# Substitutions in a minibinder against a Streptomyces acyl carrier protein

The target was an acyl carrier protein from Streptomyces.

Target sequence: MTQQAHSLHDAVHDDLIVELKNHLESLTASPIEPDDDFFERGLINSLRALEIVVHVEQAYGVSVEVEDLDLDNFRTVRRIAEYVRRKRGERSSPTAEAVSK

Starting binder sequence: STPREQIRALFRRLGLLYGRIEELKAAALREPREGDLAEIAALAHDLRATMGRVERIRRENGIPPTSWVKQIAIEVEIVHDEALAFVAEMRQ

Co-folded model of the target and the binder:
């Protein structure tokens, strides 16, 4: 069994959360858990959140449309990771999930 | 470039301007320099102007603002006013 294949799948998901967590902790100089709500905790104001959107676009090759500038998409590390994965899935392989019925 | 691409670029600029303002404010608290204070004021004006461009392009192209975009506009005014007040206080 290839540890690399299974680790790559989990590591891609874990790496995305770890990368985002590290970036946000650097930006806020505060520890951040994946489900921490940045807006509610006052760690990041609406303008600082724009730096996060720009980082996501550049680091992961996605375009965040003006209509997607919604706190539900960007209020936690986990939600950002889910948004990125959804946007990249739409670009690369939209039919792969249809096989699962 | 498209209106959506222009708006995204302006949002990036807003984020960079805000980060620069905060960086210079931190430096001024440690060692105030007249050049830094003048730069903070100029960046605050750029921040407001940049948001004005976002609003103009959005309005001209019929793009409704999300609640987050409305919050950004409010925060830009707050940061602008606070940056100018900071410069005035540091000069006293």
């Amino acid at each position: 069994m290839t540890q690399q294949a299974h680790s790559l799948h989990d590591a891609v998901h874990d790496d995305l959360i770890v990368e985002l967590k590290n970036h946000l902790e650097s930006l806020t100089a505060s520890p951040i858990e994946p489900d921490d709500d940045f807006f509610e905790r006052g760690l990041i104001n609406s303008l600082r959140a724009l730096e996060i959107v720009v980082h996501v676009e550049q680091a992961y090759g996605v375009s965040v449309e003006v209509e997607d500038l919604d706190l539900d998409n960007f209020r936690t590390v986990r939600r950002i990771a889910e948004y990125v994965r959804r946007k990249r899935g739409e670009r690369s392989s939209p039919t792969a999930e249809a096989v699962s019925k | 470039s498209t209106p959506r691409e222009q708006i995204r670029a302006l949002f990036r600029r807003l984020g960079l301007l805000y980060g620069r303002i905060e960086e210079l404010k931190a430096a001024a608290l440690r060692e105030p320099r007249e050049g830094d204070l003048a730069e903070i004021a100029a960046l605050a004006h750029d921040l407001r102007a940049t948001m004005g461009r976002v609003e103009r392009i959005r309005r001209e192209n019929g793009i409704p603002p999300t609640s987050w975009v409305k919050q950004i506009a409010i925060e830009v005014e707050i940061v602008h006013d606070e940056a100018l007040a900071f410069v005035a206080e540091m000069r006293q």

All structures and outcomes described here were predicted by a model, and none was measured experimentally.

## F11L

Binder F11, in helix 1, rested against target L50 and L69. Replacing it with leucine was expected to make little difference, and the starting design remained the incumbent. L11 touched the same two leucines, suggesting that this hydrophobic contact did not require a ring.

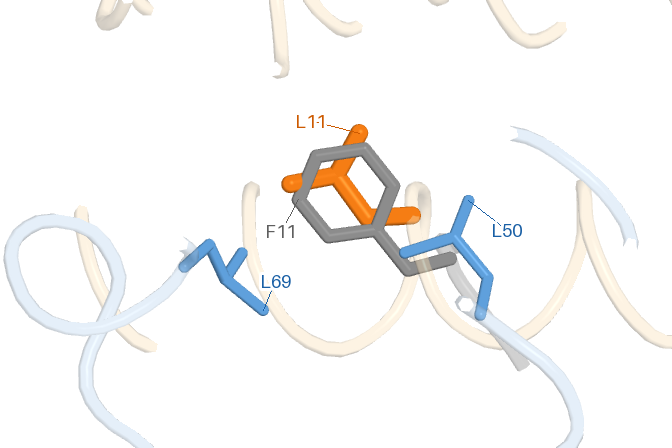
F11L beside target L50 and L69, with the old side chain in gray, the new one in orange and target residues in blue. These views use one predicted model apiece and draw its polar contacts as dashes; the discussion ignores those that don't recur across predictions.

## R12V

R12V shortened a helix 1 side chain that lay against target V54. The substitution was expected neither to help nor to hurt and was not kept. Valine still reached V54, so the charge was probably dispensable here.

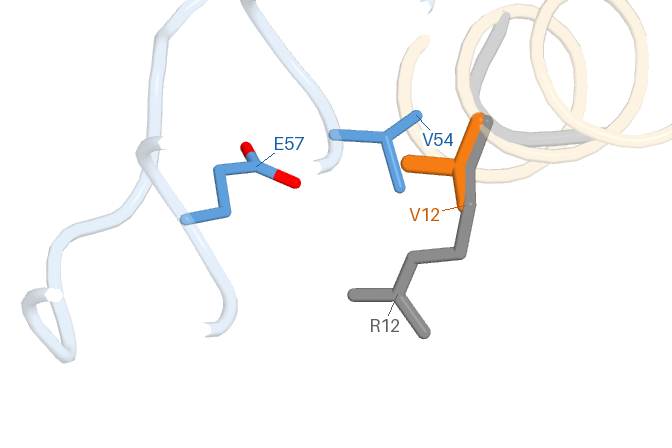
R12V near target V54 and E57, with the old binder superimposed on the new pose.

## R8K/I72V

Binder R8, in helix 1, formed salt bridges with target E57 and E65, while I72, in helix 3, touched target S46 and L50. No appreciable change was expected from this mutant, and the incumbent stood. K8 kept both bridges, hydrogen-bonded to target S63 and the V64 backbone, and touched V66. V72 retained the isoleucine's partners, so both substitutions appeared to preserve the original chemistry.

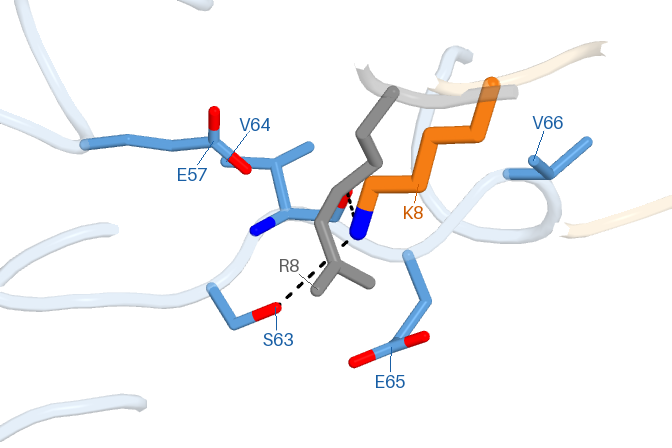
R8K with target E57, S63, V64, E65 and V66.

## I72A

I72A reduced the side chain facing target S46 and L50 to a methyl group. This was expected to help, and the mutant became the incumbent. A72 only grazed target S46 and L47. Binder R4 gained packing against target V66 and E67, and binder T66 against D70, while binder V79 lost target L47. The smaller residue may have let the binder settle more favorably.

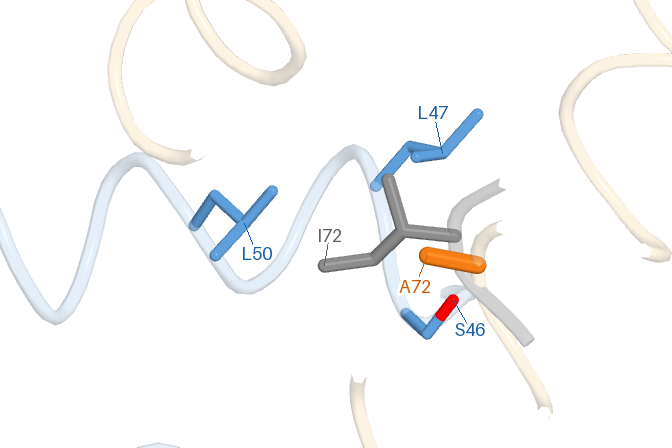
I72A with target S46, L47 and L50.

## R8E

R8E reversed the charge of a residue that paired with target E57 and E65 and now also hydrogen-bonded to S63. The reversal was expected to hurt and was dropped. E8 touched target E65 and V66 and bonded to the V66 backbone, but both salt bridges disappeared. Repulsion from the target glutamates was a likely cause.

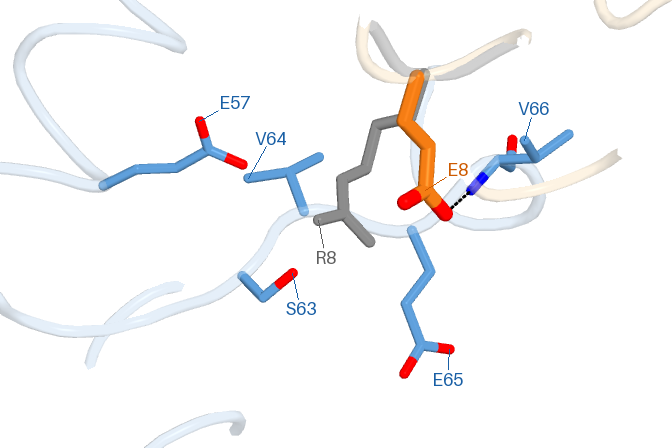
R8E among target E57, S63, V64, E65 and V66.

## W68R

Binder W68, in helix 3, hydrogen-bonded to the target S46 backbone and lay among S46, A49, L50, V53, L69, D70, L71 and F74. Arginine in its place was expected to hurt, leaving the incumbent unchanged. R68 contacted only target L69 and D70, bonding to the L69 backbone. Its charge probably suited this largely hydrophobic pocket poorly.

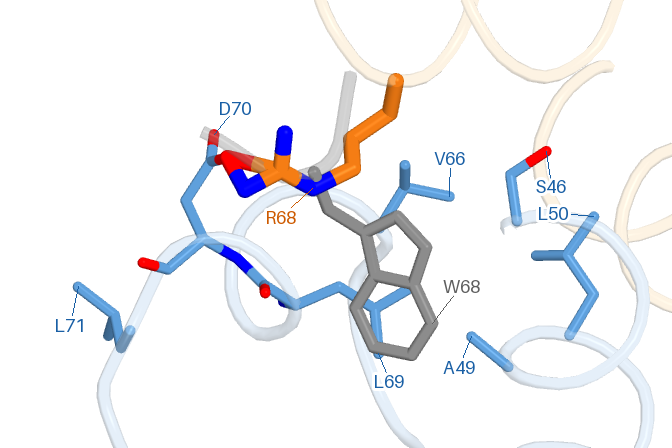
W68R with target S46, A49, L50, V66, L69, D70 and L71.

## Y18I

Y18I replaced a helix 1 tyrosine that hydrogen-bonded to target N45 and lay against N45, L47 and R48. It was expected to hurt substantially and was discarded. I18 retained only target L47, plausibly because a short, branched side chain could not cover the surface spanned by the ring.

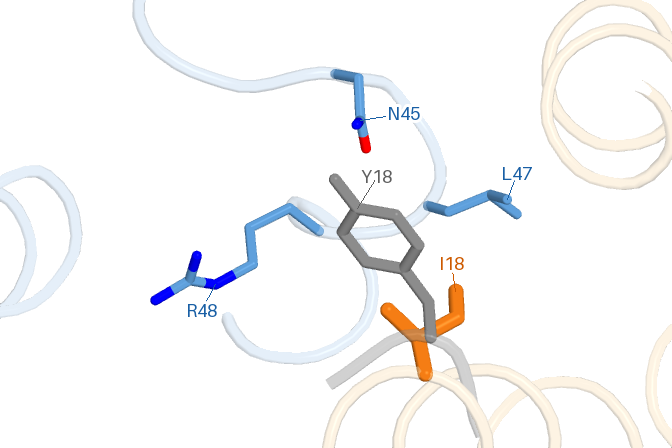
Y18I beside target N45, L47 and R48.

## F11V/Y18F

This mutant altered two helix 1 aromatics: F11, against target L50 and L69, and Y18, against target N45, L47 and R48. Together the substitutions were expected to hurt, and neither was kept. V11 held both leucines, whereas F18 kept L47 and R48 but lost N45. The missing hydroxyl, the reduced bulk at position 11, or both could have been responsible.

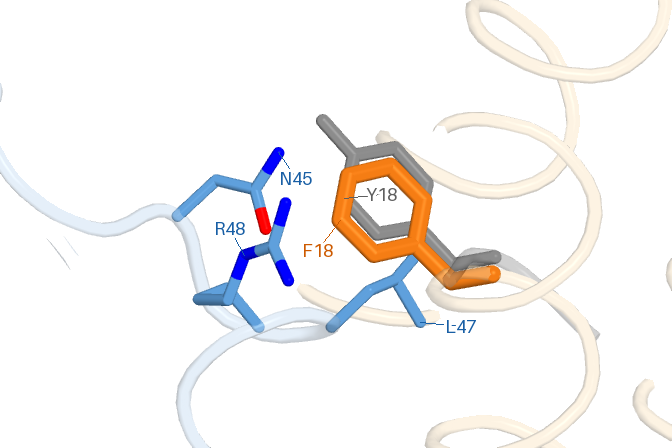
Y18F beside target N45, L47 and R48.

## I63R

Binder I63, in a loop, made only glancing contact with target V66. Arginine there was expected to hurt considerably, so the incumbent stayed. R63 merely brushed target E67. Binder R4 traded packing against target V66 and E67 for a salt bridge to E65, and binder T66 lost packing against target L69. The loop may have shifted, but the direct contacts did not explain so large an effect.

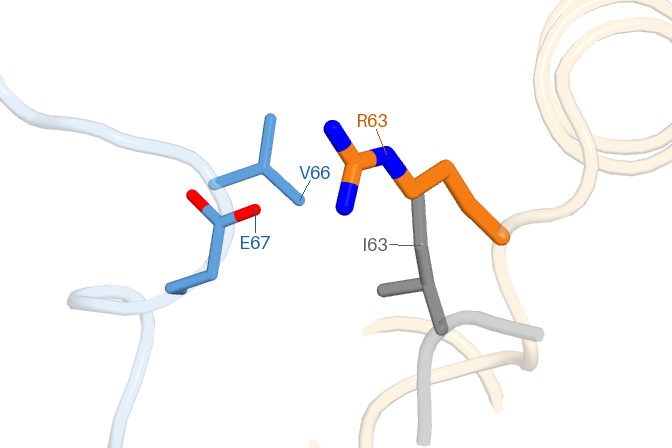
I63R near target V66 and E67.

## R4M

R4M removed the charge from a helix 1 residue that touched target V66 and E67 and formed a salt bridge with the latter. Expected to hurt, it was set aside. M4 touched only V66, and binder T66 lost its contacts with target E67 and L69. The bridge may have helped hold this target loop against the binder.

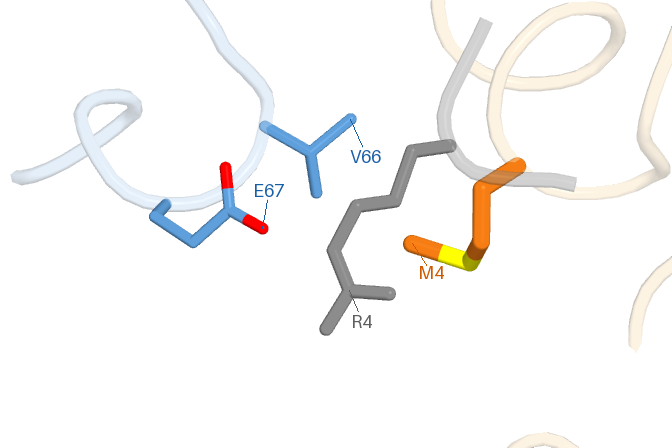
R4M with target V66 and E67.

## W68Y

W68Y put a smaller aromatic residue where tryptophan contacted the pocket around target A49, L50, L69 and L71. This substitution was expected to hurt greatly and was not retained. Y68 hydrogen-bonded to the backbone of target S46 and L50 and kept much of the packing, though not with V53 or F74. Burying a hydroxyl may have cost more than its bonds returned.

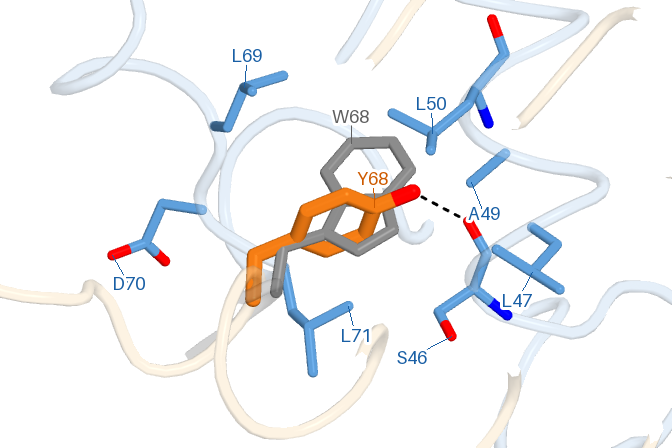
W68Y with target S46, L47, A49, L50, L69, D70 and L71.

## R8Y

Tyrosine replaced binder R8, the partner of target E57, S63 and E65. The exchange was expected to hurt, and arginine stayed. Y8 hydrogen-bonded to target E57 and the V64 backbone and lay against V64, V66 and L69. Alongside the lysine and glutamate mutants, this suggested that added packing could not replace a positive charge.

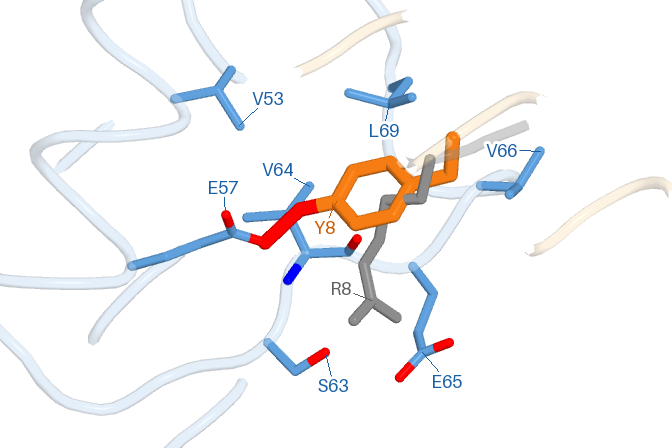
R8Y with target V53, E57, S63, V64, E65, V66 and L69.

## I7L/E75D

Binder I7, in helix 1, touched target V66. Binder E75, in helix 3, lay against target S46 and L47 and hydrogen-bonded to the S46 side chain and backbone. The paired substitutions were expected to help and joined I72A in the incumbent.

L7 scarcely reached target V66, while D75 kept the S46 bonds and touched N45 and L47. The binder A72 backbone gained a bond to target S46 and binder V79 regained target L47, although binder Y18 lost its bond to N45. The shorter acid may have drawn helix 3 closer, but neither substitution was tested alone.

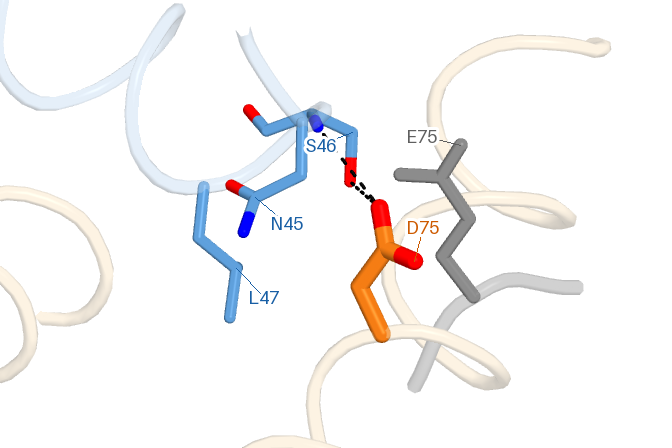
E75D beside target N45, S46 and L47.

## R12K/L16E

Binder R12 and L16, both in helix 1, rested on target V54, and R12 now also paired with target E57. Substituting both was expected to hurt, and the incumbent stood. K12 preserved the arginine's contacts, but E16 hardly met V54. An acid near that hydrophobic residue was the likelier cause, though it was not isolated.

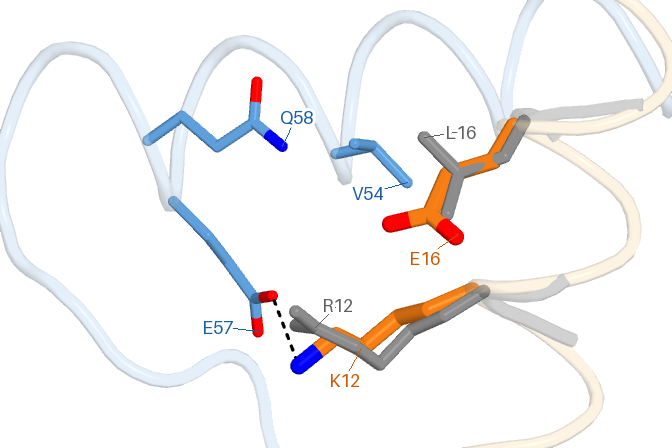
R12K/L16E with target V54, E57 and Q58.

## Y18Q

In the incumbent, binder Y18 lay across target L47 and R48. Glutamine at this position was expected to hurt and was not adopted. Like isoleucine, Q18 touched only L47. Because the bond to target N45 was already absent, the result pointed to a contribution from the ring's packing.

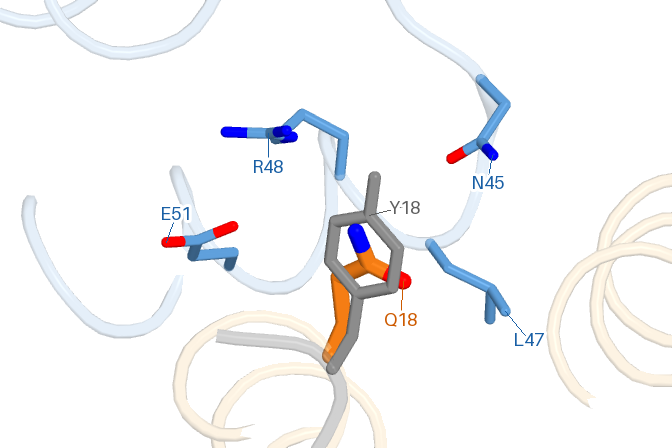
Y18Q with target N45, L47, R48 and E51.

## W68L

W68L replaced the tryptophan that bonded to the target S46 backbone and reached V53 and F74 in the pocket. Leucine was expected to help, and this mutant became the incumbent. L68 gave up that bond and target A49, V53 and F74, but still touched S46, L50, L69, D70 and L71. Binder L7 gained packing against target V66, and binder T66 regained target E67 and a bond to the L69 backbone. Unlike arginine or tyrosine, leucine offered a compact, wholly nonpolar side chain, which may have let its neighbors fit better.

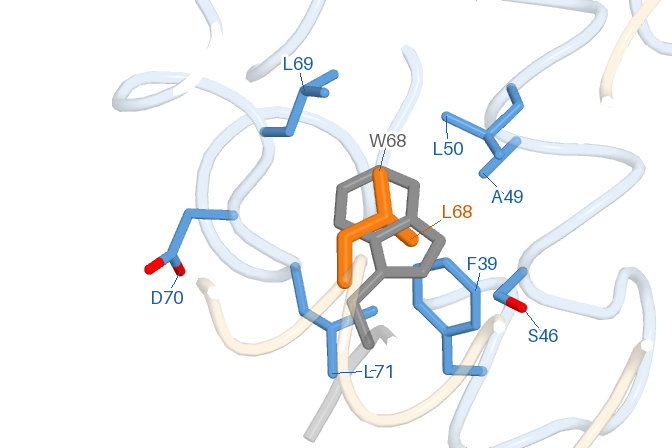
W68L with target F39, S46, A49, L50, L69, D70 and L71.

## I7L/W68L/I72A/E75D

The best design overall carried I7L/W68L/I72A/E75D, a combination expected to help greatly relative to the start, and its interface was predicted with confidence.

Final binder sequence: STPREQLRALFRRLGLLYGRIEELKAAALREPREGDLAEIAALAHDLRATMGRVERIRRENGIPPTSLVKQAAIDVEIVHDEALAFVAEMRQ

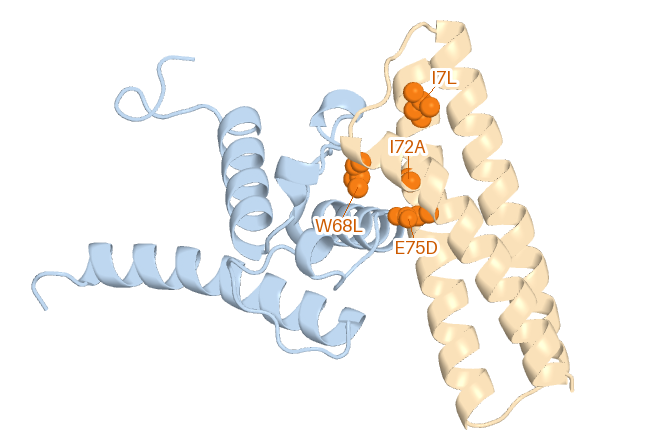
The final complex, with the target in pale blue, the binder in pale orange and side chains differing from the start as orange spheres.

On binder helix 1, the predictions favored positive charges at positions 4 and 8, facing target E67 and E57, and tyrosine at 18, across target L47 and R48. Hydrophobic residues at binder positions 7, 11, 14 and 16 covered target L50, V54, V66 and L69. Position 11 tolerated leucine, and position 12 tolerated valine.

On helix 3, they favored leucine at 68 for the pocket around target L50, L69 and L71, and alanine at 72 beside target S46. Aspartate at 75, favored together with leucine at 7, hydrogen-bonded to that serine. Binder V76 and V79 covered target L47, while binder T66 and S67 bonded to the target loop from L69 to L71.

The predictions disfavored removing the positive charge at binder position 4 or 8, losing the ring at 18, placing arginine or tyrosine at 68 or arginine at 63, and, less certainly, introducing an acid at 16.